The target is the PIN domain nuclease of a toxin-antitoxin system from Moraxellaceae.

Target sequence: MKLLLDTHTALWLFNHHEHLSANVKALLLDENNSLHISIASVWEVAIKNSLGKLSDFSGGLQAFLSAIQRSQIELVPIAVKHIQLIESLPFIHRDPFDRLLIATAQSNTMTILTADANIQKYDVKWQW

Starting minibinder sequence: MRNWKGPLKTRKDKIEAIWDMKDIVRKKARGEEIDEDQLFSLLRALLETYGGKDKPFLRFLFSQ

Predicted complex (target, then binder):
């Protein structure tokens, strides 16, 4: 499976694995799955860090980027086609980072690893 | 915790080594006893895999 981690799942993967479900842990460790994190999540982490809201991730954004690379997780760029798909998404919630993640997953046929009930309401594949 | 040997090669090993290092750091911060032989094997494996030059990653790895 192609797996796309939402921002919280990505942060928990590296720093709070006890918050991951047993199902998500098994999916992350299965070498037959490819792991992906959107540049949108990197952007969200940078914002949280600039606001002082990323106290649990020592080393800041650079450490987050290094952890992604060293764990063989692929960064997914933001494409114009992802942004275009947002126009057709229902407005179930207003979080622009989440809506971009959903569009990215739909465009690339990815399953989102997310505990967020708002993301789970969209017509997108997800696991938890 | 497993007995680590380096260098780490698979994504599973790299992720689990991060998890084990975080668990050890937090046990030590709580004053709990840790298995020093397991700590040293993990440290050796991480250093053999990543070296000592990625300071932001190492700071993250050894922090609570």
């Amino acid at each position: 499976m192609k797996l796309l981690l939402d921002t919280h799942t990505a942060l928990w993967l590296f720093n709070h694995h006890e918050h991951l479900s047993a199902n998500v842990k098994a999916l992350l460790l299965d070498e037959n799955n490819s792991l992906h994190i959107s540049i949108a999540s990197v952007w969200e982490v940078a914002i949280k860090n600039s606001l002082g809201k990323l106290s649990d991730f020592s080393g800041g954004l650079q450490a987050f980027l290094s952890a992604i690379q060293r764990s063989q997780i692929e960064l997914v760029p933001i494409a114009v086609k992802h942004i275009q798909l947002i126009e057709s998404l229902p407005f179930i919630h207003r979080d622009p980072f989440d809506r971009l993640l959903i569009a990215t997953a739909q465009s690339n046929t990815m399953t989102i690893l997310t505990a967020d009930a708002n993301i789970q309401k969209y017509d997108v594949k997800w696991q938890w | 915790m497993r007995n680590w040997k380096g260098p780490l090669k698979t994504r599973k090993d790299k992720i689990e080594a991060i998890w084990d290092m975080k668990d050890i750091v937090r046990k030590k911060a709580r004053g709990e006893e840790i298995d020093e032989d397991q700590l040293f094997s993990l440290l050796r494996a991480l250093l053999e895999t990543y070296g000592g030059k990625d300071k932001p990653f190492l700071r993250f790895l050894f922090s609570q």

All structures here were modelled, and computation rather than measurement decided whether a change strengthened, weakened or maintained binding.

The first mutant combined R11→Y, W19→F and P56→L. In the binder's first helix, R11 had hydrogen-bonded to the target's backbone at L28, D30 and N33, while W19 had bonded to the backbone of target L13 and lain against H17, K25 and L29. P56, in the third helix, had touched target Q62 and A63. Predicted binding was far weaker, and the model could not place the binder reliably. Tyrosine cannot reproduce arginine's fan of hydrogen bonds and phenylalanine lacks tryptophan's ring NH, so either may have contributed.

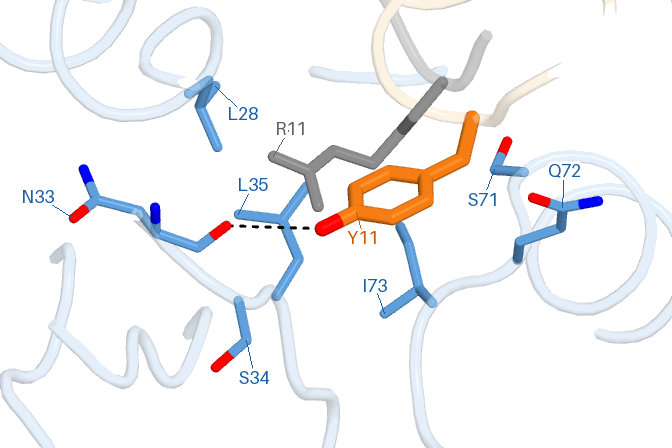
R11→Y near target L28, N33, L35 and Q72, with the old side chain in gray, the new one in orange and target residues in blue. Throughout, dashed lines are the polar contacts of just the one model drawn; the text goes by what most predictions agree on, which may be fewer bonds.

The next mutant carried K9→Y, E16→R and P56→E. Loop residue K9 had only grazed target Q72, E16 in the first helix had rested on target L29, and P56 had met Q62 and A63. The prediction was essentially unchanged, and the starting sequence remained the working design. R16 still rested on L29, suggesting that this contact accepts a long side chain of either charge. Y9 stayed marginal, and E56 only brushed Q62.

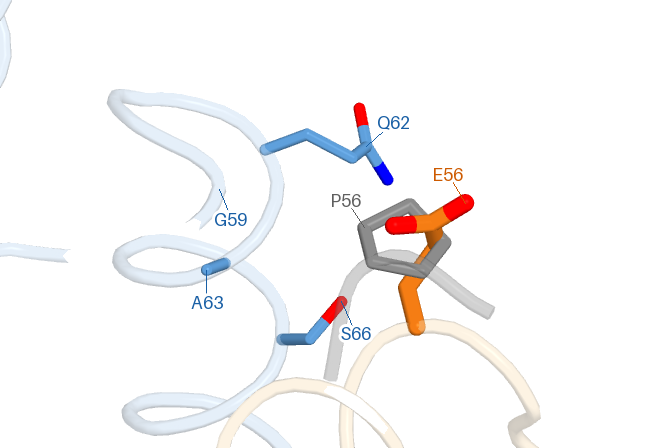
P56→E beside target Q62, A63 and S66.

K14→I and E16→D both altered the first helix, where K14 had hydrogen-bonded to target Q72 and E16 had leaned on target L29. This mutant came out behind in the prediction. I14 touched target R70 but could not supply the hydrogen bond, and the shorter D16 scarcely reached L29. Either loss could have mattered.

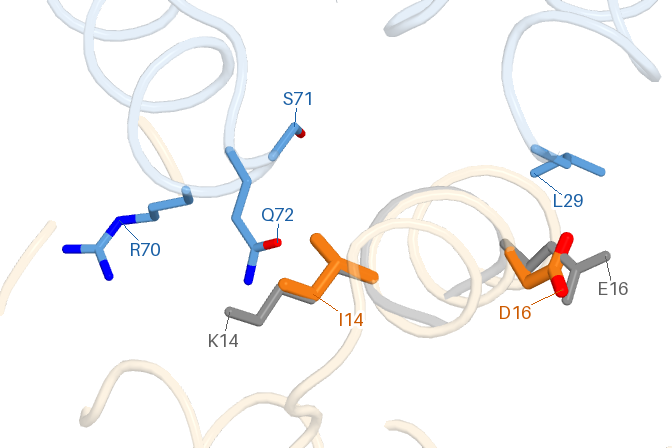
K14→I and E16→D with target L29, R70 and Q72.

K14→R was then paired with F57→D. K14 had bonded to target Q72, and the ring of F57, in the third helix, had covered target S66, A67 and R70. The result was a large predicted loss. R14 bonded to the backbone of R70 instead, D57 touched only target A63, and the binder's Y50 and D54 each lost a hydrogen bond. Putting a small charged group where a ring had covered the target's helix was a likely cause.

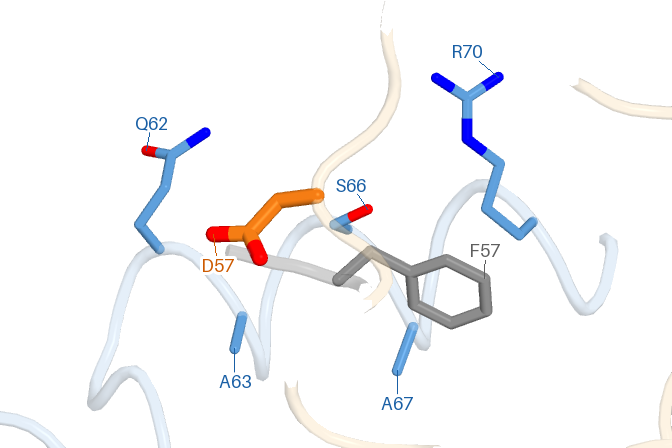
F57→D facing target A63, S66, A67 and R70.

Another mutant brought together K12→R, P56→I and Q64→P. K12, in the first helix, had touched target L29 and bonded through its backbone to E31. P56 had sat against target Q62 and A63, and the terminal Q64 had grazed target N15. It ranked higher and became the working design. R12 and I56 kept their predecessors' partners, P64 skimmed target D56, and the binder's D23 and F60 added contact with target H17 and A63, respectively. Isoleucine may have covered the small A63 better than proline, though its contribution was not isolated.

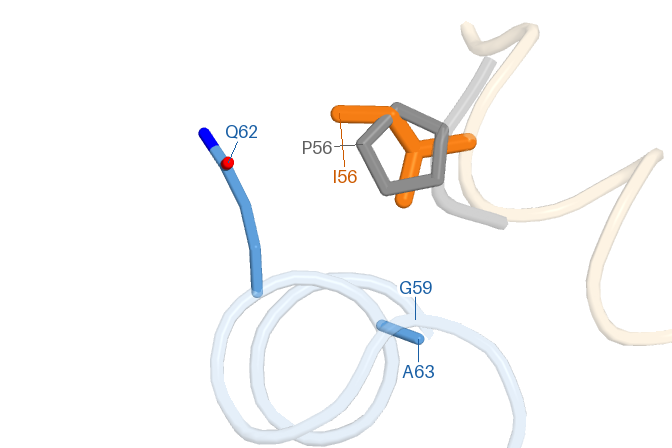
P56→I next to target G59, Q62 and A63.

I56→G and S63→N followed. I56 had lain against target Q62 and A63, and S63, in the binder's tail, had hydrogen-bonded to target S58. Predicted binding was weaker. N63 kept that bond and added contact with S58, whereas G56 hardly reached A63. Glycine was the likelier culprit, since it offers no side chain and tends to loosen a helix.

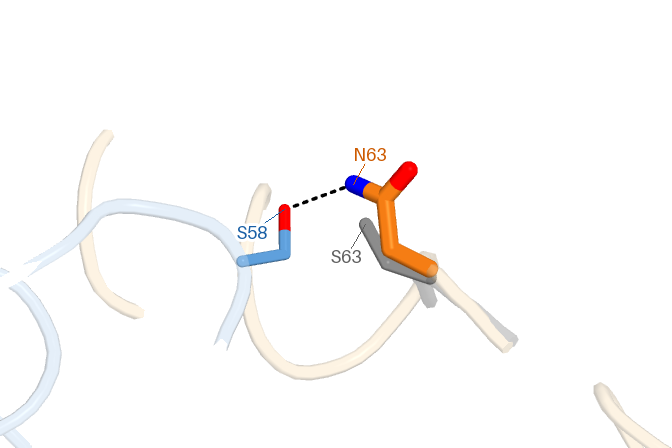
S63→N beside target S58.

D23→I, Y50→L and F57→I placed an aliphatic residue in each helix. D23 had hydrogen-bonded to target H17, Y50 had lain against target R70, and F57 had spanned S66, A67 and R70. The mutant ranked far lower. I23 touched H17 without the bond, L50 still met R70, and I57 no longer reached it. Aromatic faces pair well with arginine's flat, charged end, so removing both rings may have been costly.

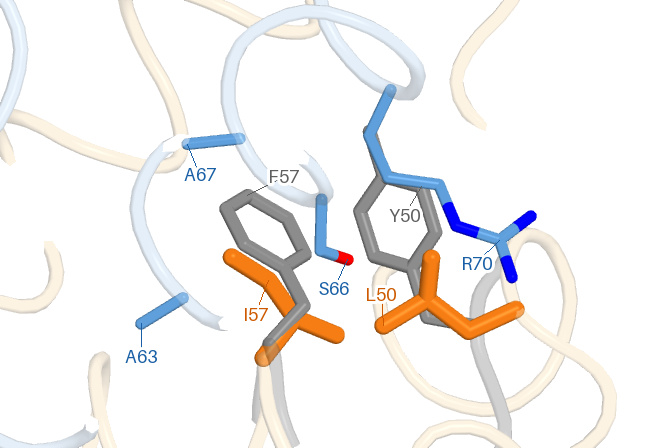
F57→I and Y50→L around target S66, A67 and R70.

R11→L came with I15→M. R11 had bonded to the target's backbone at D30 and N33, and I15, a turn further along the helix, had nestled against target L13 and L29. A large predicted loss followed. M15 kept both partners and also reached target F14, although the binder's I18 lost contact with that residue. L11 touched target L35 and S71 but made no hydrogen bonds, suggesting that nonpolar contact could not replace arginine's polar tip.

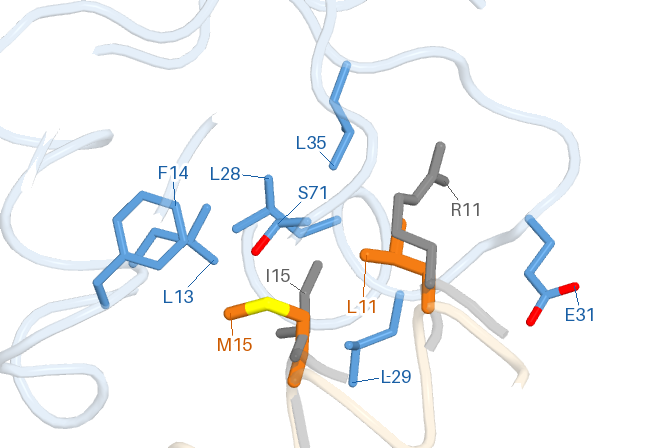
R11→L and I15→M among target L13, F14, L29, L35 and S71.

The changes R26→Q, D54→L and F57→E were tried together. R26, in the first helix, had bonded to both the side chain and backbone of target N15. Loop residue D54 had bonded to target S66 and formed a salt bridge with R70, and F57 had covered S66, A67 and R70. This mutant fell far behind in the prediction. Q26 only brushed target H16 and E18, and L54 made no lasting contact. E57 took over both of D54's polar interactions, which apparently did not make up for the missing ring and the lost bonds to N15.

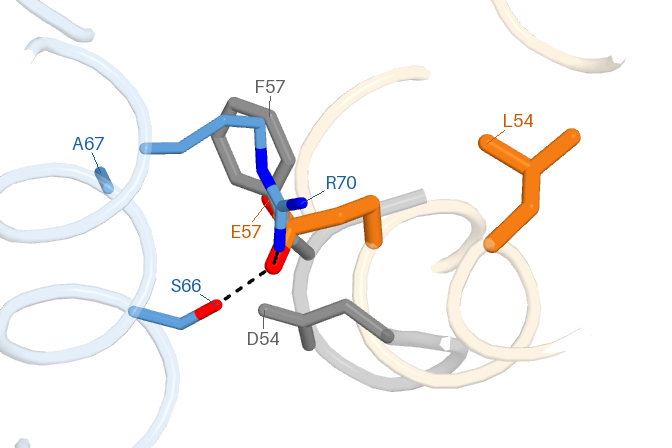
F57→E and D54→L near target S66, A67 and R70.

R11→E and K53→R altered one residue that had bonded to the target's backbone at D30 and N33, and one loop residue that had just grazed target R70. Predicted binding was much weaker, with no dependable placement of the binder. The charge reversal was the more plausible cause, because glutamate cannot donate hydrogen bonds to backbone carbonyls and would sit near the target's acidic E31.

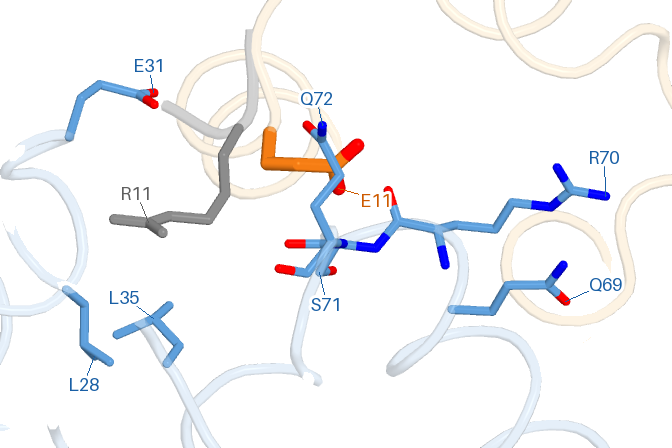
R11→E laid onto the earlier design's pose, near target L28, E31, L35 and Q72.

N3→I, L43→I and F62→R fell in the binder's opening loop, second helix and third helix, at positions with no persistent target contact. The mutant ranked about level with the working design and was not kept. The new residues also stayed clear of the target, consistent with the unchanged prediction.

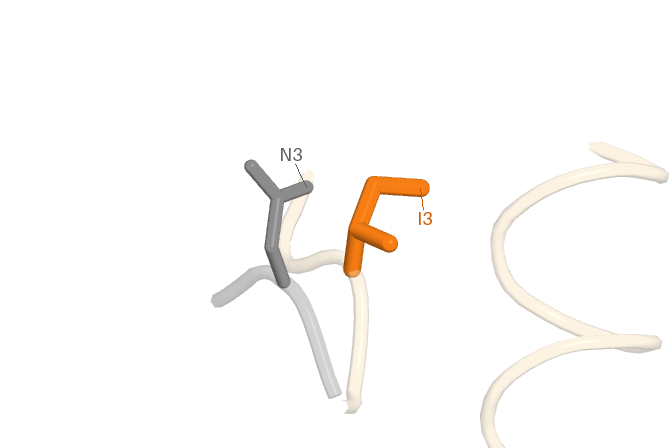
N3→I, with no target residue close enough to draw.

A further mutant combined R26→L, D54→Y and I56→L. R26 had held target N15, D54 had engaged target S66 and R70, and I56 had touched Q62 and A63. It was far inferior by the score. L56 preserved its contacts, but L26 left the interface, and Y54 hydrogen-bonded to R70 without a salt bridge or the bond to S66. The two lost charged side chains probably mattered most.

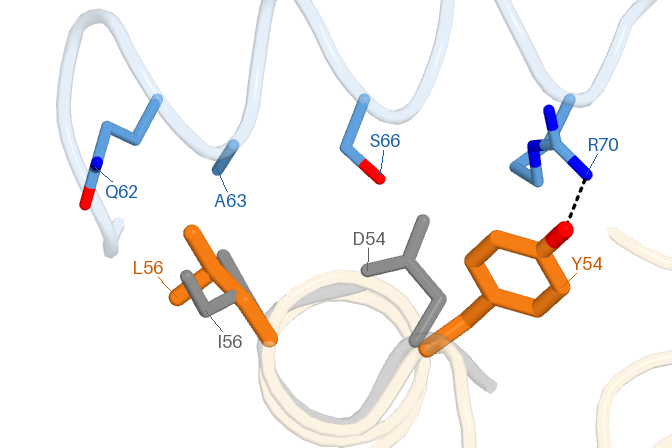
I56→L and D54→Y with target Q62, A63, S66 and R70.

R12→K, D54→E and S63→P came next. R12 had contacted target L29 and E31, D54 had engaged S66 and R70, and S63 had bonded to target S58. The predicted loss was large. K12 made the same contacts and E54 kept the salt bridge, but the bonds to S66 and S58 disappeared, as did the contact between the binder's F57 and S66. Side-chain length may matter at position 54 as well as charge, although the new proline could also have been responsible.

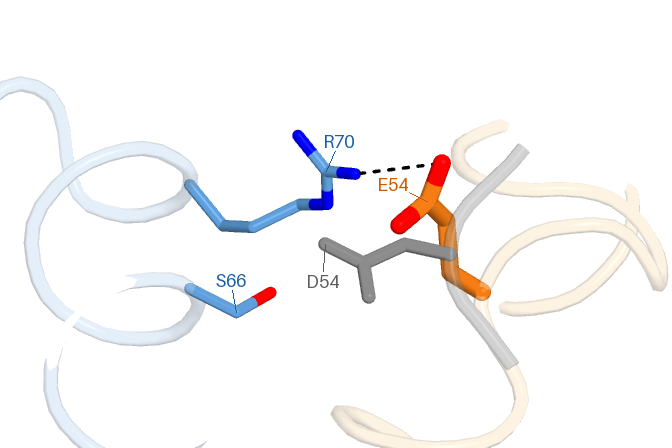
D54→E beside target S66 and R70.

E16→F and W19→N changed neighbors on one face of the first helix. E16 had rested on target L29, while W19 had lain among target L13, H17, K25 and L29. The mutant ranked much lower, and its position on the target was uncertain. Asparagine is far too small to fill tryptophan's place, which was the likelier explanation.

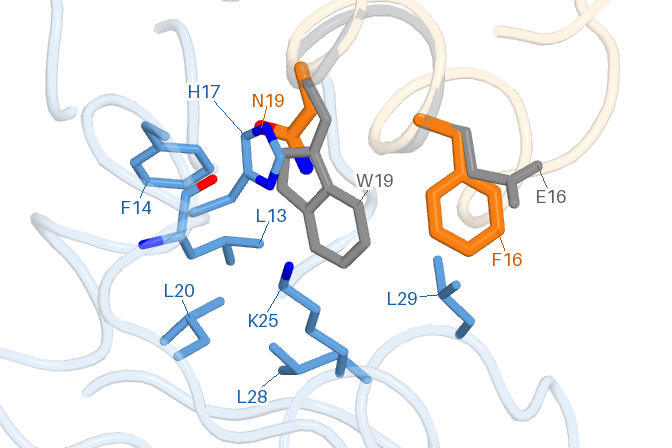
W19→N and E16→F laid onto the earlier design's pose, near target L13, H17, K25 and L29.

K14→R returned alongside I18→P and Y50→T. In the working design K14 had only skimmed target R70 and Q72, I18 had touched target F14, and Y50 had lain against R70. Predicted binding was far weaker, and no trustworthy complex emerged. A proline at position 18 could have distorted the helix that carried R11 and W19, and threonine would offer R70 little surface.

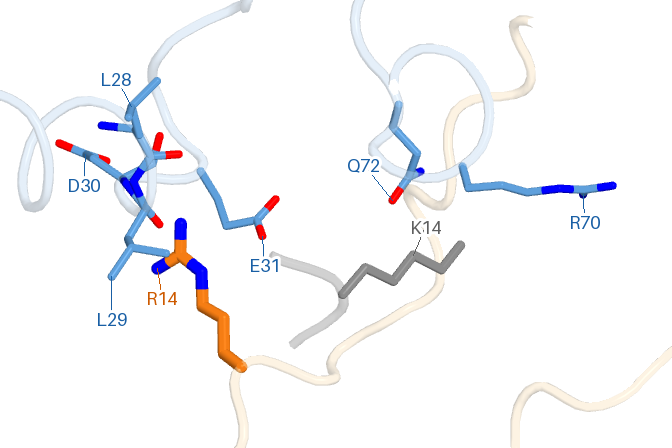
K14→R laid onto the earlier design's pose, near target E31, R70 and Q72.

I56→L and F57→V changed adjacent residues that had together covered target Q62, A63, S66, A67 and R70. The pair came out far behind in the prediction. L56 retained only Q62, V57 retained only S66, and the binder's F60 lost A63. Valine was probably too short to span this stretch of the target's helix.

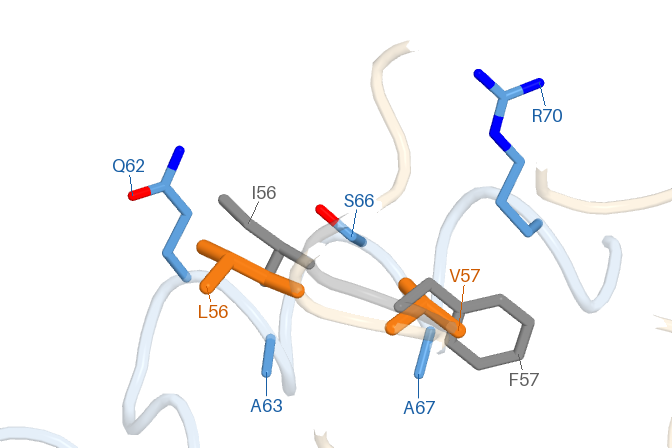
F57→V and I56→L facing target Q62, A63, S66, A67 and R70.

N3→I was tried again, now with F40→R in the second helix. Neither original residue had maintained contact with the target. There was a predicted gain, and this mutant became the working design. Neither replacement engaged the target, so the contacts did not explain the result. N3→I had appeared earlier in a neutral mutant, which hinted at F40→R without proving it.

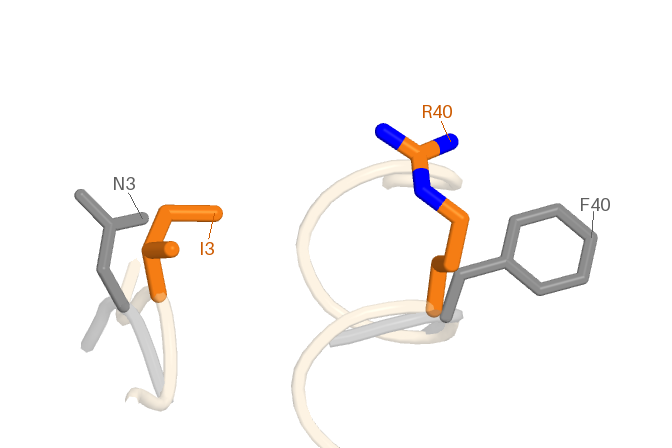
N3→I and F40→R, with no target residue within drawing range.

R11→L, R26→L and D54→Q replaced the binder's polar links to the target's D30 and N33 backbone, to N15 and to R70, respectively. The mutant ranked far lower, and the model found no convincing way to seat it. Removing three separate points of attachment at once probably left too little to orient the binder.

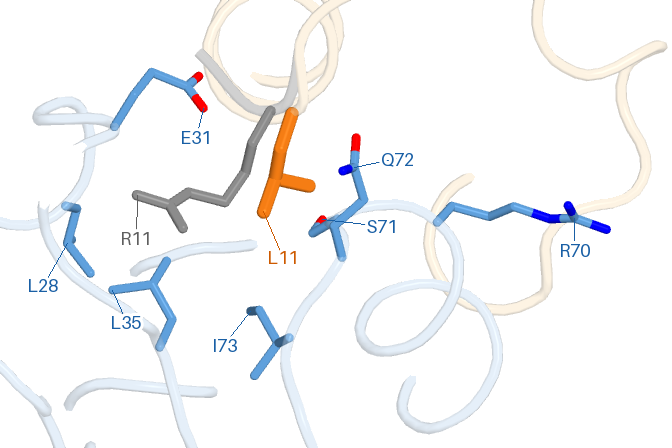
R11→L laid onto the earlier design's pose, near target E31, L35, S71 and Q72.

Q38→N and L39→Y in the second helix were combined with K55→E in the third. None of the old residues had touched the target consistently. Predicted binding was stronger, and the mutant became the working design. The new side chains made no lasting target contact either. They may have affected the binder's own fold or charge, but the interface offered no explanation.

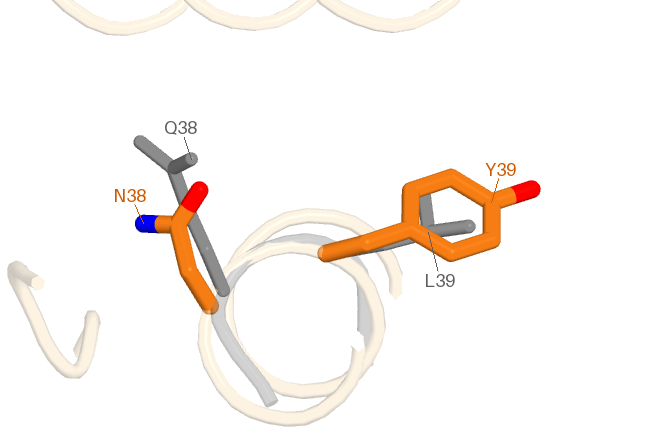
Q38→N and L39→Y, with no target residue near enough to show.

That mutant was the best overall and ranked far above the start, with a confidently predicted interface. It carried N3→I, K12→R, Q38→N, L39→Y, F40→R, K55→E, P56→I and Q64→P.

Final sequence: MRIWKGPLKTRRDKIEAIWDMKDIVRKKARGEEIDEDNYRSLLRALLETYGGKDEIFLRFLFSP

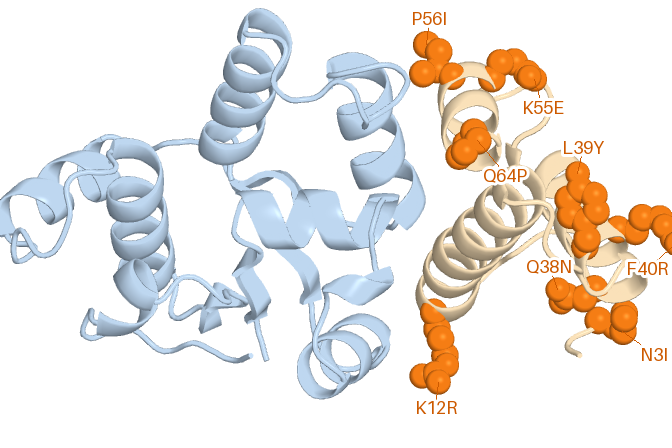
The whole final complex, with the target in pale blue, the binder in pale orange and side chains that differ from the start as orange spheres.

Against this target, the predictions favored keeping the first helix's main contacts: arginine at binder position 11 for the target's backbone at D30 and N33, tryptophan at 19 for the site around L13 and L29, and arginine at 26 for N15. Nonpolar residues at 15 and 18 covered target L13, L29 and F14, and aspartate at 23 bonded to H17. Around target R70, they favored phenylalanine at binder position 57, aspartate at 54 and tyrosine at 50, with F60 covering target F14 and A63 nearby. Position 56 did best with isoleucine, though it tolerated glutamate.

The predictions disfavored mutants that replaced R11, W19, R26, D54 or F57, even conservatively, and those with glycine at 56 or proline within the first helix. Because changes always came in groups, these preferences remain inferences. The predicted gains came from preserving that core while varying residues at its edge or away from the target.